The target is a DUF1353 domain-containing protein from Alphaproteobacteria.

Target sequence: MERFPDELVLRKLNGSEWEVQARFRYWSARLLWWIEVPAGFTTDLASIPWFGRWYVSVDGDHTKAAVVHDYLYTRASAATFPSLTRREADRVFREALRLRGVGPIKTWIMYAAVRIGGGRMYRDE

Starting nanobody, numbered sequentially: QVQLQESGGGLVQAGGSLRLSCAASERISSDYLMGWFRQGPGKEREFAAAINWRVSVTYYADSVKGRFTISRDNDKNTVYLQMNSLKPDDTAVYYCAAYVPSSSSLSDLELADYYWGQGTQVTVSS

Predicted structure:
Amino acid sequence: MERFPDELVLRKLNGSEWEVQARFRYWSARLLWWIEVPAGFTTDLASIPWFGRWYVSVDGDHTKAAVVHDYLYTRASAATFPSLTRREADRVFREALRLRGVGPIKTWIMYAAVRIGGGRMYRDE
Amino acid sequence: QVQLQESGGGLVQAGGSLRLSCAASERISSDYLMGWFRQGPGKEREFAAAINWRVSVTYYADSVKGRFTISRDNDKNTVYLQMNSLKPDDTAVYYCAAYVPSSSSLSDLELADYYWGQGTQVTVSS
Repeated sequence: MERFPDELVLRKLNGSEWEVQARFRYWSARLLWWIEVPAGFTTDLASIPWFGRWYVSVDGDHTKAAVVHDYLYTRASAATFPSLTRREADRVFREALRLRGVGPIKTWIMYAAVRIGGGRMYRDE
Repeated sequence: QVQLQESGGGLVQAGGSLRLSCAASERISSDYLMGWFRQGPGKEREFAAAINWRVSVTYYADSVKGRFTISRDNDKNTVYLQMNSLKPDDTAVYYCAAYVPSSSSLSDLELADYYWGQGTQVTVSS
């Protein structure tokens, strides 16, 4: 079963923002459910630590996981996952990073960064 | 083989509430969702609500969202469906299920990993 069946297609907006151009799905074994990121979703890729943002690429191993994680942090995702906690969203991020082949050290660094709390409140929007 | 036993169905007036229970005869693997389907008169069976045992995340059909609440008792292998603000359209046989959803559909009932209860009737009068 393909856990990331879609290509991630991003268009750069002004500044540090990106827009998802086509529906992008991830099957999470932790949730036993599809996470469906809609076309038009905008993100600044906040799940990628600031020291790694110069590496941001539409083809990067970690970029697909970051888009999913940014989506789970929004109130829009609560329509599907109303009881999803920040901790579980962060664990889904770790799951996705490993599925993309991100090495264990980099995975721990990225996971720790989102656990410590980047620049925004979970589902505060 | 796991057996699921529903209880709590009955007759209620519109706007009322009911609480359904589903007890499993033994512990269900955390790889399964546990939840509720319903089949109204002359309608096909439809998904209502499910809970993920591993992470306690809940899922709802749009038709019941905000009115129904699914919960679980970790110690008793039991899930509950609290149904509030009931409407005549909620009249159905409610089936408890333990299942693994397909990667393409929540309503794929041809999977061998399903366990079904016998159903409990809920009738909502005008």

All structures and binding effects described here are computed predictions rather than measurements.

What does p.Leu33Tyr + p.Ser56His + p.Ser103Thr do to the starting nanobody?

Binder Leu33 rests against target Leu32 and Trp33, and Ser56 grazes target Ser83. Binder Ser103 contacts target Met1 and hydrogen-bonds through its backbone to target Trp34. The trial scores below the parent sequence, meaning the best design so far, so its changes are dropped. No reliable binding pose emerges, though tyrosine may be too bulky at 33.

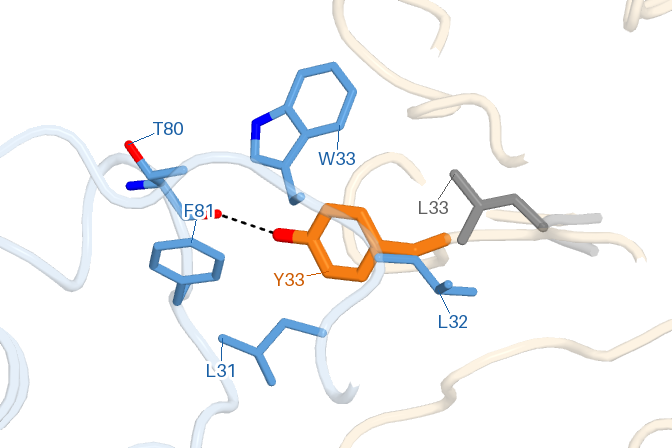
The p.Leu33Tyr change near target Leu32 and Trp33, with the old side chain gray, the new one orange and target residues blue. Dashes in these pictures mark polar contacts in a single prediction; the discussion ignores those that don't recur across predictions.

How does p.Val55Arg + p.Tyr59Asn + p.Ser103Ile fare?

Binder Val55 touches target Glu88, and Ser103 meets target Met1 and Trp34. Binder Tyr59 lies against target Trp33 and Phe81 and hydrogen-bonds to the Leu31 backbone. Computed binding goes down. The new contacts are uncertain, but small, polar asparagine may cover those aromatic rings poorly.

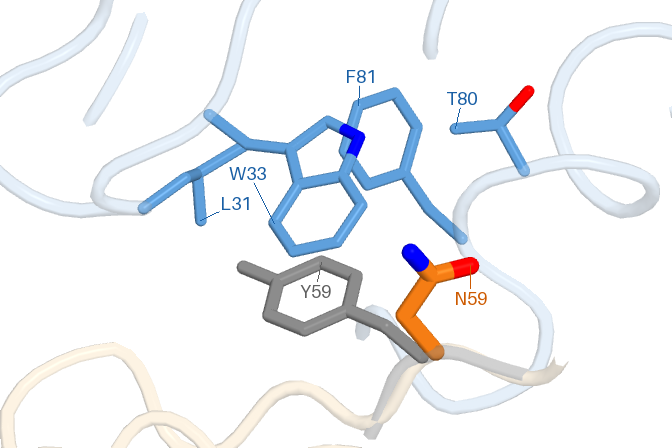
The p.Tyr59Asn change, overlaid on the earlier pose, near target Leu31, Trp33 and Phe81.

What happens with p.Asn52Ile alone?

In the binder's CDR2 loop, Asn52 hydrogen-bonds to the backbone of target Arg30 and Leu31. The variant comes out behind in the prediction and cannot be placed confidently. Isoleucine's side chain forms no hydrogen bonds, so it probably leaves this polar stretch of backbone without a partner.

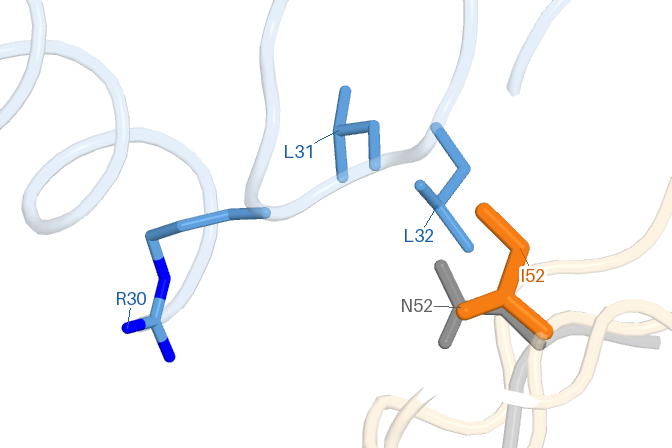
The p.Asn52Ile change on the earlier pose, beside target Arg30, Leu31 and Leu32.

And with p.Tyr32Phe?

Tyr32, in the binder's CDR1, only brushes target Leu32. The trial scores about level with the parent sequence and is not kept. Phenylalanine makes equally light contact, suggesting that the hydroxyl matters little. The pose shifts, bringing binder Pro101 against target Leu32 and binder Arg54 near the likewise positive target Arg30.

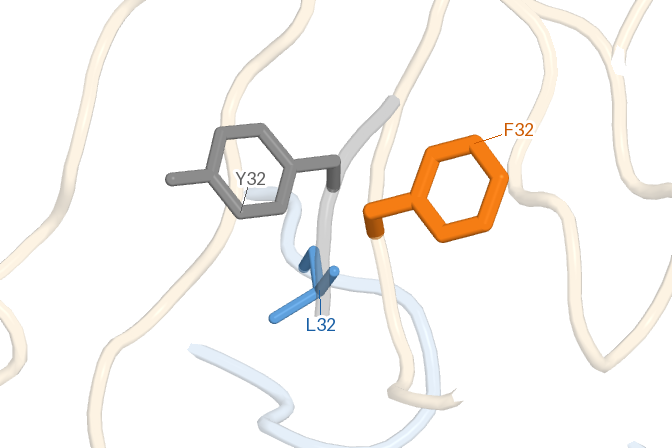
The p.Tyr32Phe change beside target Leu32.

What comes of p.Tyr32Met + p.Ser56Asp?

These binder residues skim target Leu32 and Ser83, respectively. Computed binding is essentially unchanged, and the parent sequence stays. Binder Pro101 again gains contact with target Leu32, while both replacements remain peripheral, which may be why they are tolerated.

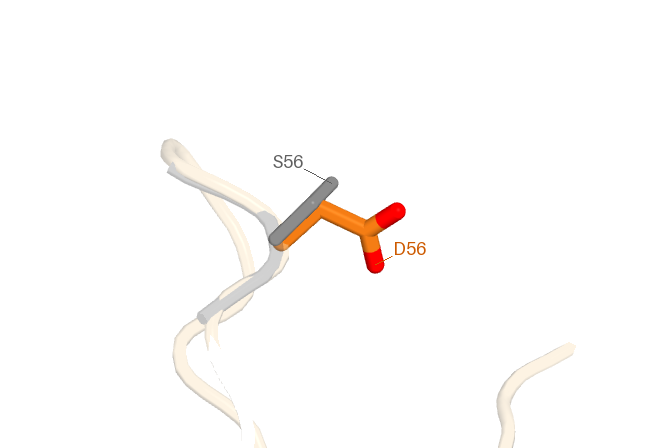
The p.Ser56Asp change, with no target residue close enough to draw.

How does p.Asn52Ser + p.Ser103Pro compare?

Binder Asn52 bonds to the target backbone at Arg30 and Leu31, while Ser103 touches target Met1 and bonds to Trp34. The pair is inferior by the score and yields no dependable pose. Either change could be responsible: serine has less reach than asparagine, and proline lacks a backbone NH to donate.

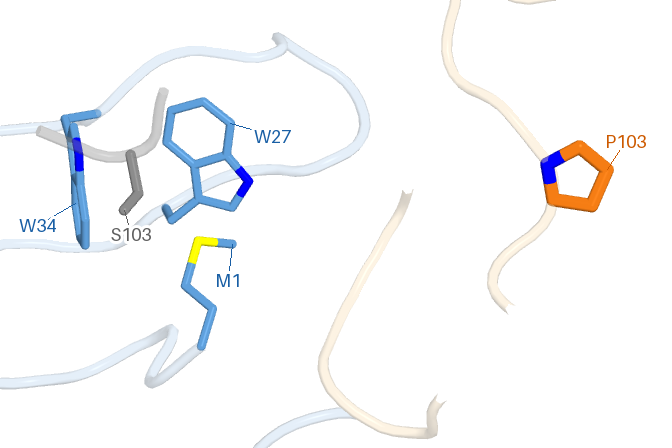
The p.Ser103Pro change on the earlier pose, near target Met1, Trp27 and Trp34.

What is the effect of p.Thr58Pro?

Binder Thr58 hydrogen-bonds to target Ser83 through both backbone and side chain. Computed binding goes down, and the placement becomes uncertain. Proline removes the hydroxyl and the backbone NH, which probably disrupts this bonding, and it may also distort CDR2.

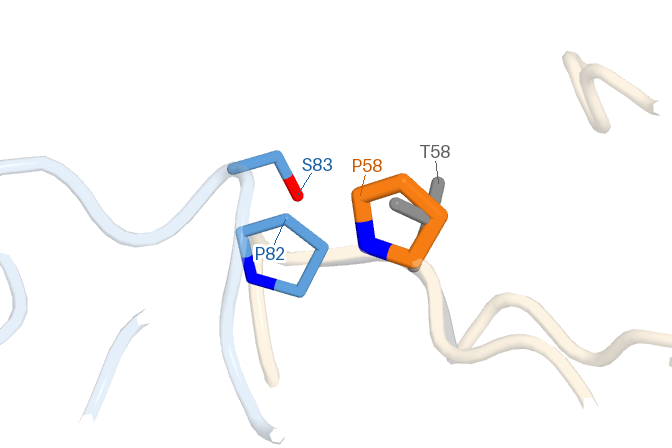
The p.Thr58Pro change on the earlier pose, beside target Pro82 and Ser83.

Where does p.Asn52Ser + p.Leu106Glu + p.Leu111Ile land?

On the binder, Asn52 bonds to target Arg30 and Leu31, Leu106 leans on target Trp33, and Leu111 has no lasting target contact. This trial scores below the parent sequence. No trustworthy pose is available, but a charge beside tryptophan's hydrophobic ring could be costly, as could shortening residue 52.

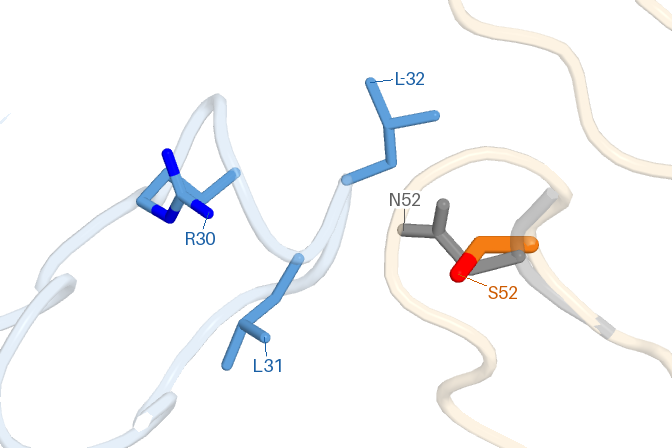
The p.Asn52Ser change on the earlier pose, near target Arg30, Leu31 and Leu32.

What about p.Arg54Tyr + p.Tyr59Phe + p.Leu106Ile?

Binder Arg54 and Tyr59 hydrogen-bond to the target backbone at Ala29 and Leu31, respectively. Tyr59 also touches target Phe81 and, like binder Leu106, target Trp33. The combination comes out behind in the prediction, with its contacts unresolved. Lost hydrogen bonds or an altered fit around Trp33 are plausible causes.

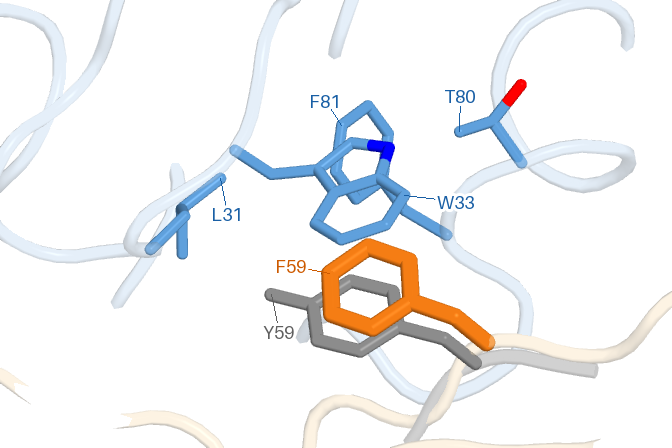
The p.Tyr59Phe change near target Leu31, Trp33 and Phe81.

What follows from p.Arg54Asp + p.Pro101Val?

Binder Arg54 reaches the backbone of target Ala29, and Pro101, in CDR3, sits against target Trp27. By the score the variant is inferior, and it has no convincing pose. Aspartate cannot donate hydrogen bonds as arginine does, and valine may loosen CDR3, but the trial does not separate these effects.

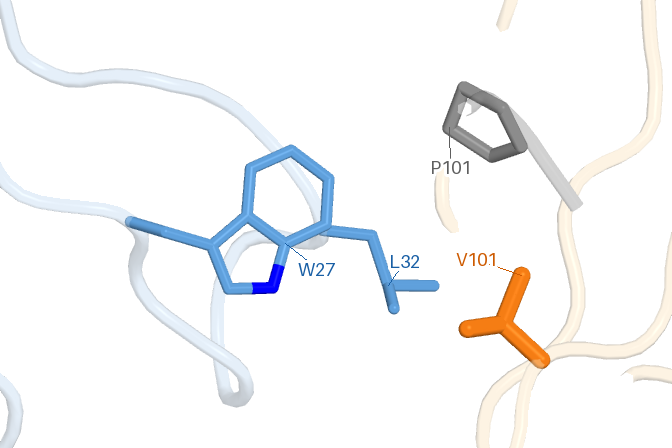
The p.Pro101Val change on the earlier pose, near target Trp27 and Leu32.

How does the design respond to p.Leu33Tyr + p.Leu106Phe?

Both binder leucines contact target Trp33, and Leu33 also meets target Leu32. Computed binding goes down. The pose is uncertain, but larger, rigid rings may crowd the tryptophan despite their compatible chemistry.

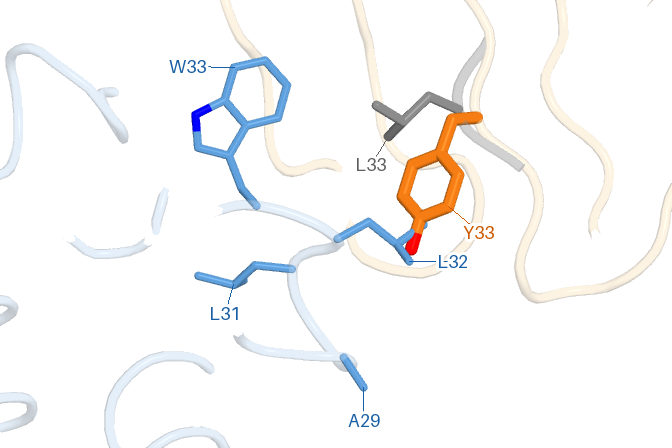
The p.Leu33Tyr change on the earlier pose, near target Leu31, Leu32 and Trp33.

What does p.Thr58Ser + p.Ser103Tyr bring?

Binder Thr58 bonds to target Ser83, while Ser103 engages target Met1 and Trp34. The prediction is roughly a tie, so neither change is kept. Ser58 holds Ser83 through its backbone only, whereas Tyr103 preserves the old contacts and adds packing against Trp34. Binder Pro101 also reaches target Leu32. The gains and the loss may cancel.

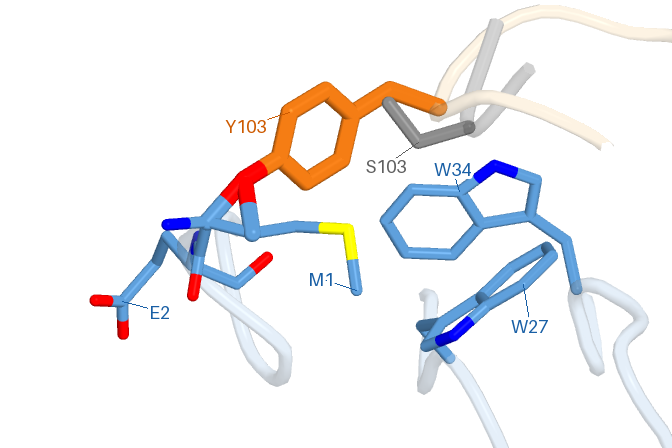
The p.Ser103Tyr change among target Met1, Glu2, Trp27 and Trp34.

What happens with p.Val100Arg?

Val100, in the binder's CDR3, makes no consistent contact with the target. The variant scores above the parent sequence and replaces it. Arg100 has no stable target partner either. Binder Pro101 gains contact with target Leu32, but that also occurs in level trials, so the contacts do not explain the result.

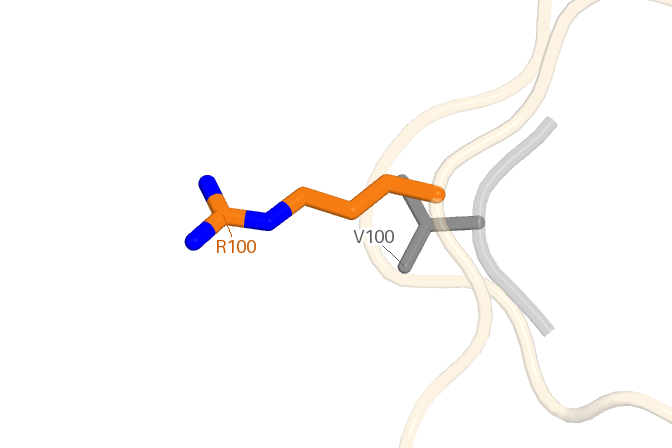
The p.Val100Arg change, with no target residue near enough to show.

With Arg100 in place, how does p.Val57Ala + p.Ser103Met do?

In this parent sequence, binder Val57 touches target Leu84, and Ser103 meets target Met1, Trp27 and Trp34. Computed binding goes up, and both changes are carried forward. Ala57 only grazes target Leu31 and Ser83, while Met103 keeps serine's partners and its backbone bond to Trp34. Flexible, nonpolar methionine may fit this hydrophobic patch better, although neither change is tested alone.

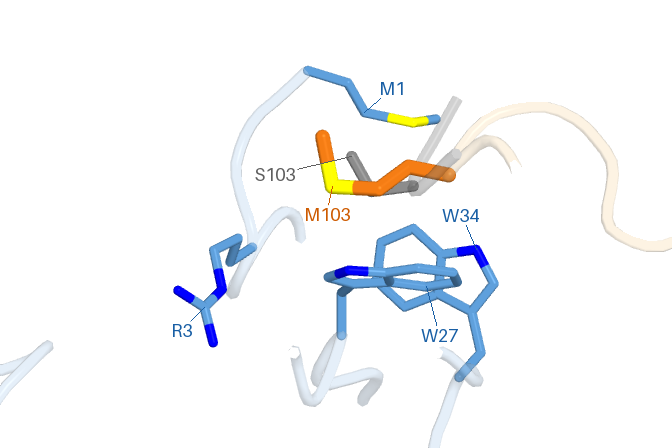
The p.Ser103Met change among target Met1, Arg3, Trp27 and Trp34.

What results from p.Tyr59Leu + p.Glu110Asp + p.Ala112Asp?

Binder Tyr59 still bonds to target Leu31 and lies against Trp33 and Phe81, while binder Glu110 and Ala112 lack persistent target contacts. The trial comes out far behind in the prediction, without a reliable pose. Losing tyrosine's contacts may hurt in this setting, or the aspartates may disturb CDR3.

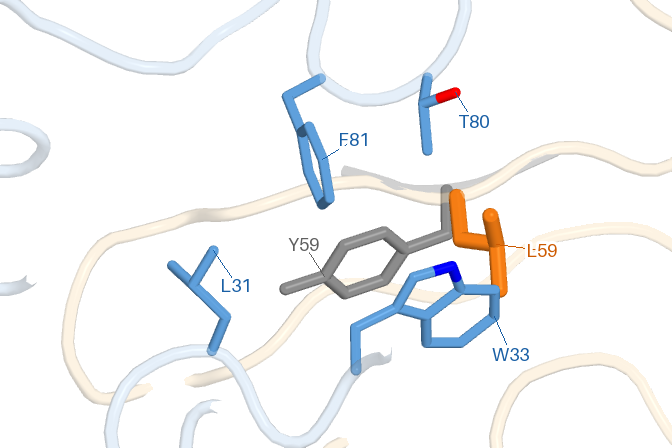
The p.Tyr59Leu change on the earlier pose, near target Leu31, Trp33 and Phe81.

And from p.Leu33Ala + p.Tyr59Leu + p.Tyr114Asp?

Binder Leu33 contacts target Leu32 and Trp33, Tyr59 has the partners just described, and binder Tyr114 has no regular target contact. This design is superior by the score and becomes the parent sequence.

The pose shifts, with binder Ala33, Leu59 and now Asn52 against target Trp33. Binder Asp31 meets target Leu32, and Arg54 takes over from Asn52 in bonding to the target's Arg30 backbone. Binder Phe47 leaves target Trp33, and Val55 leaves target Glu88. The smaller residue at 33 may permit an arrangement that suits Leu59, though no change is isolated. With p.Tyr59Leu present in both a large loss and a gain, context evidently matters.

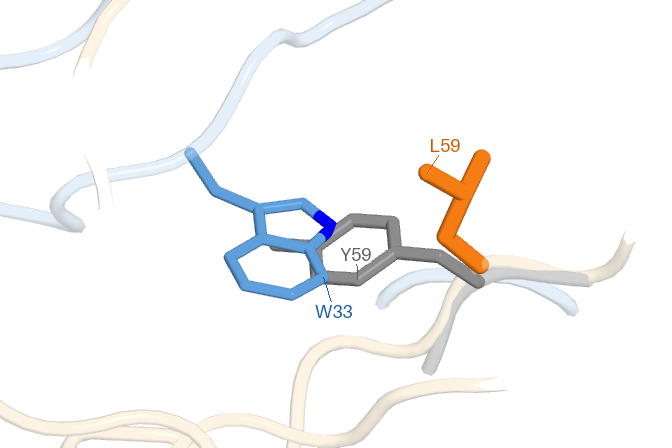
The p.Tyr59Leu change beside target Trp33, with the old binder laid onto the new pose.

What does p.Ala112Asp do by itself?

Binder Ala112 has no sustained contact with the target. Computed binding stays about the same, and the change is not kept. Asp112 finds no steady partner either. This hints that it was not the sole cause of the earlier large drop, although the parent sequence now differs.

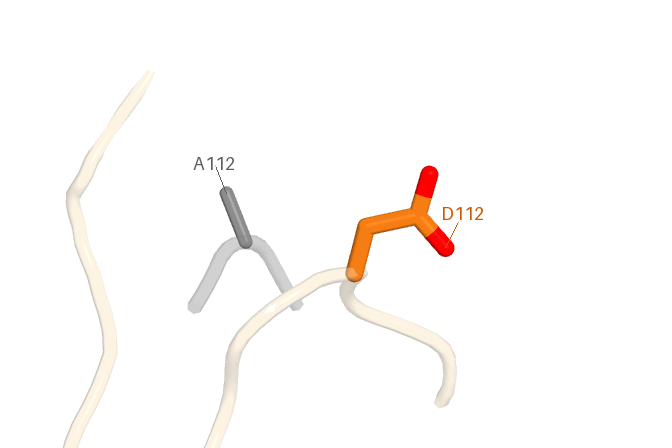
The p.Ala112Asp change, with no target residue within drawing range.

Which design is best overall?

It carries p.Leu33Ala + p.Val57Ala + p.Tyr59Leu + p.Val100Arg + p.Ser103Met + p.Tyr114Asp. It scores far above the starting nanobody, and its interface is predicted with confidence.

Final sequence: QVQLQESGGGLVQAGGSLRLSCAASERISSDYAMGWFRQGPGKEREFAAAINWRVSATLYADSVKGRFTISRDNDKNTVYLQMNSLKPDDTAVYYCAAYRPSMSSLSDLELADDYWGQGTQVTVSS

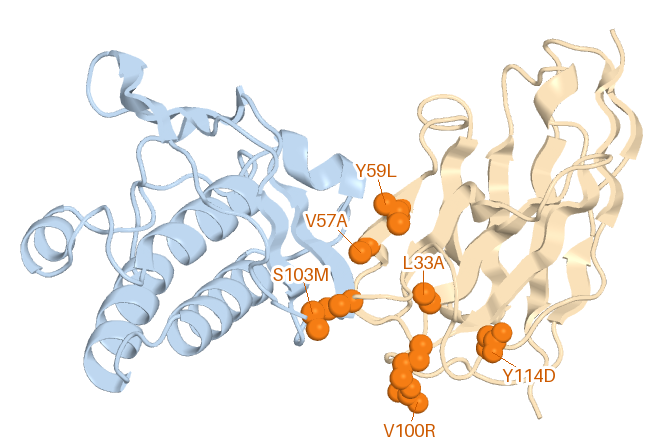
The final complex, with the target pale blue, the binder pale orange and side chains that differ from the start as orange spheres.

What does this target want from a binder?

The predictions favor small or aliphatic side chains around target Trp33, supplied by binder Ala33, Ala57, Leu59, Pro101 and Leu106. They also favor a design with flexible, nonpolar Met103, which lies against target Met1, Arg3, Trp27 and Trp34 while its backbone bonds to Trp34.

The target's loop backbone appears to call for polar partners. In the final model, binder Asn52 bonds to target Leu31, Arg54 to target Arg30, and Thr58 to target Ala79, with the threonine's backbone also bonding to target Thr80 and Trp33. Binder Arg100 is favored for reasons the contacts do not reveal.

The clearest things to avoid in the binder are isoleucine at 52 and proline at 58, each of which lowers computed binding alone. Aromatic rings at 33 or 106, a charge at 106, replacement of Arg54, and proline or beta-branched residues at 103 also look unfavorable, though that evidence comes only from combined changes.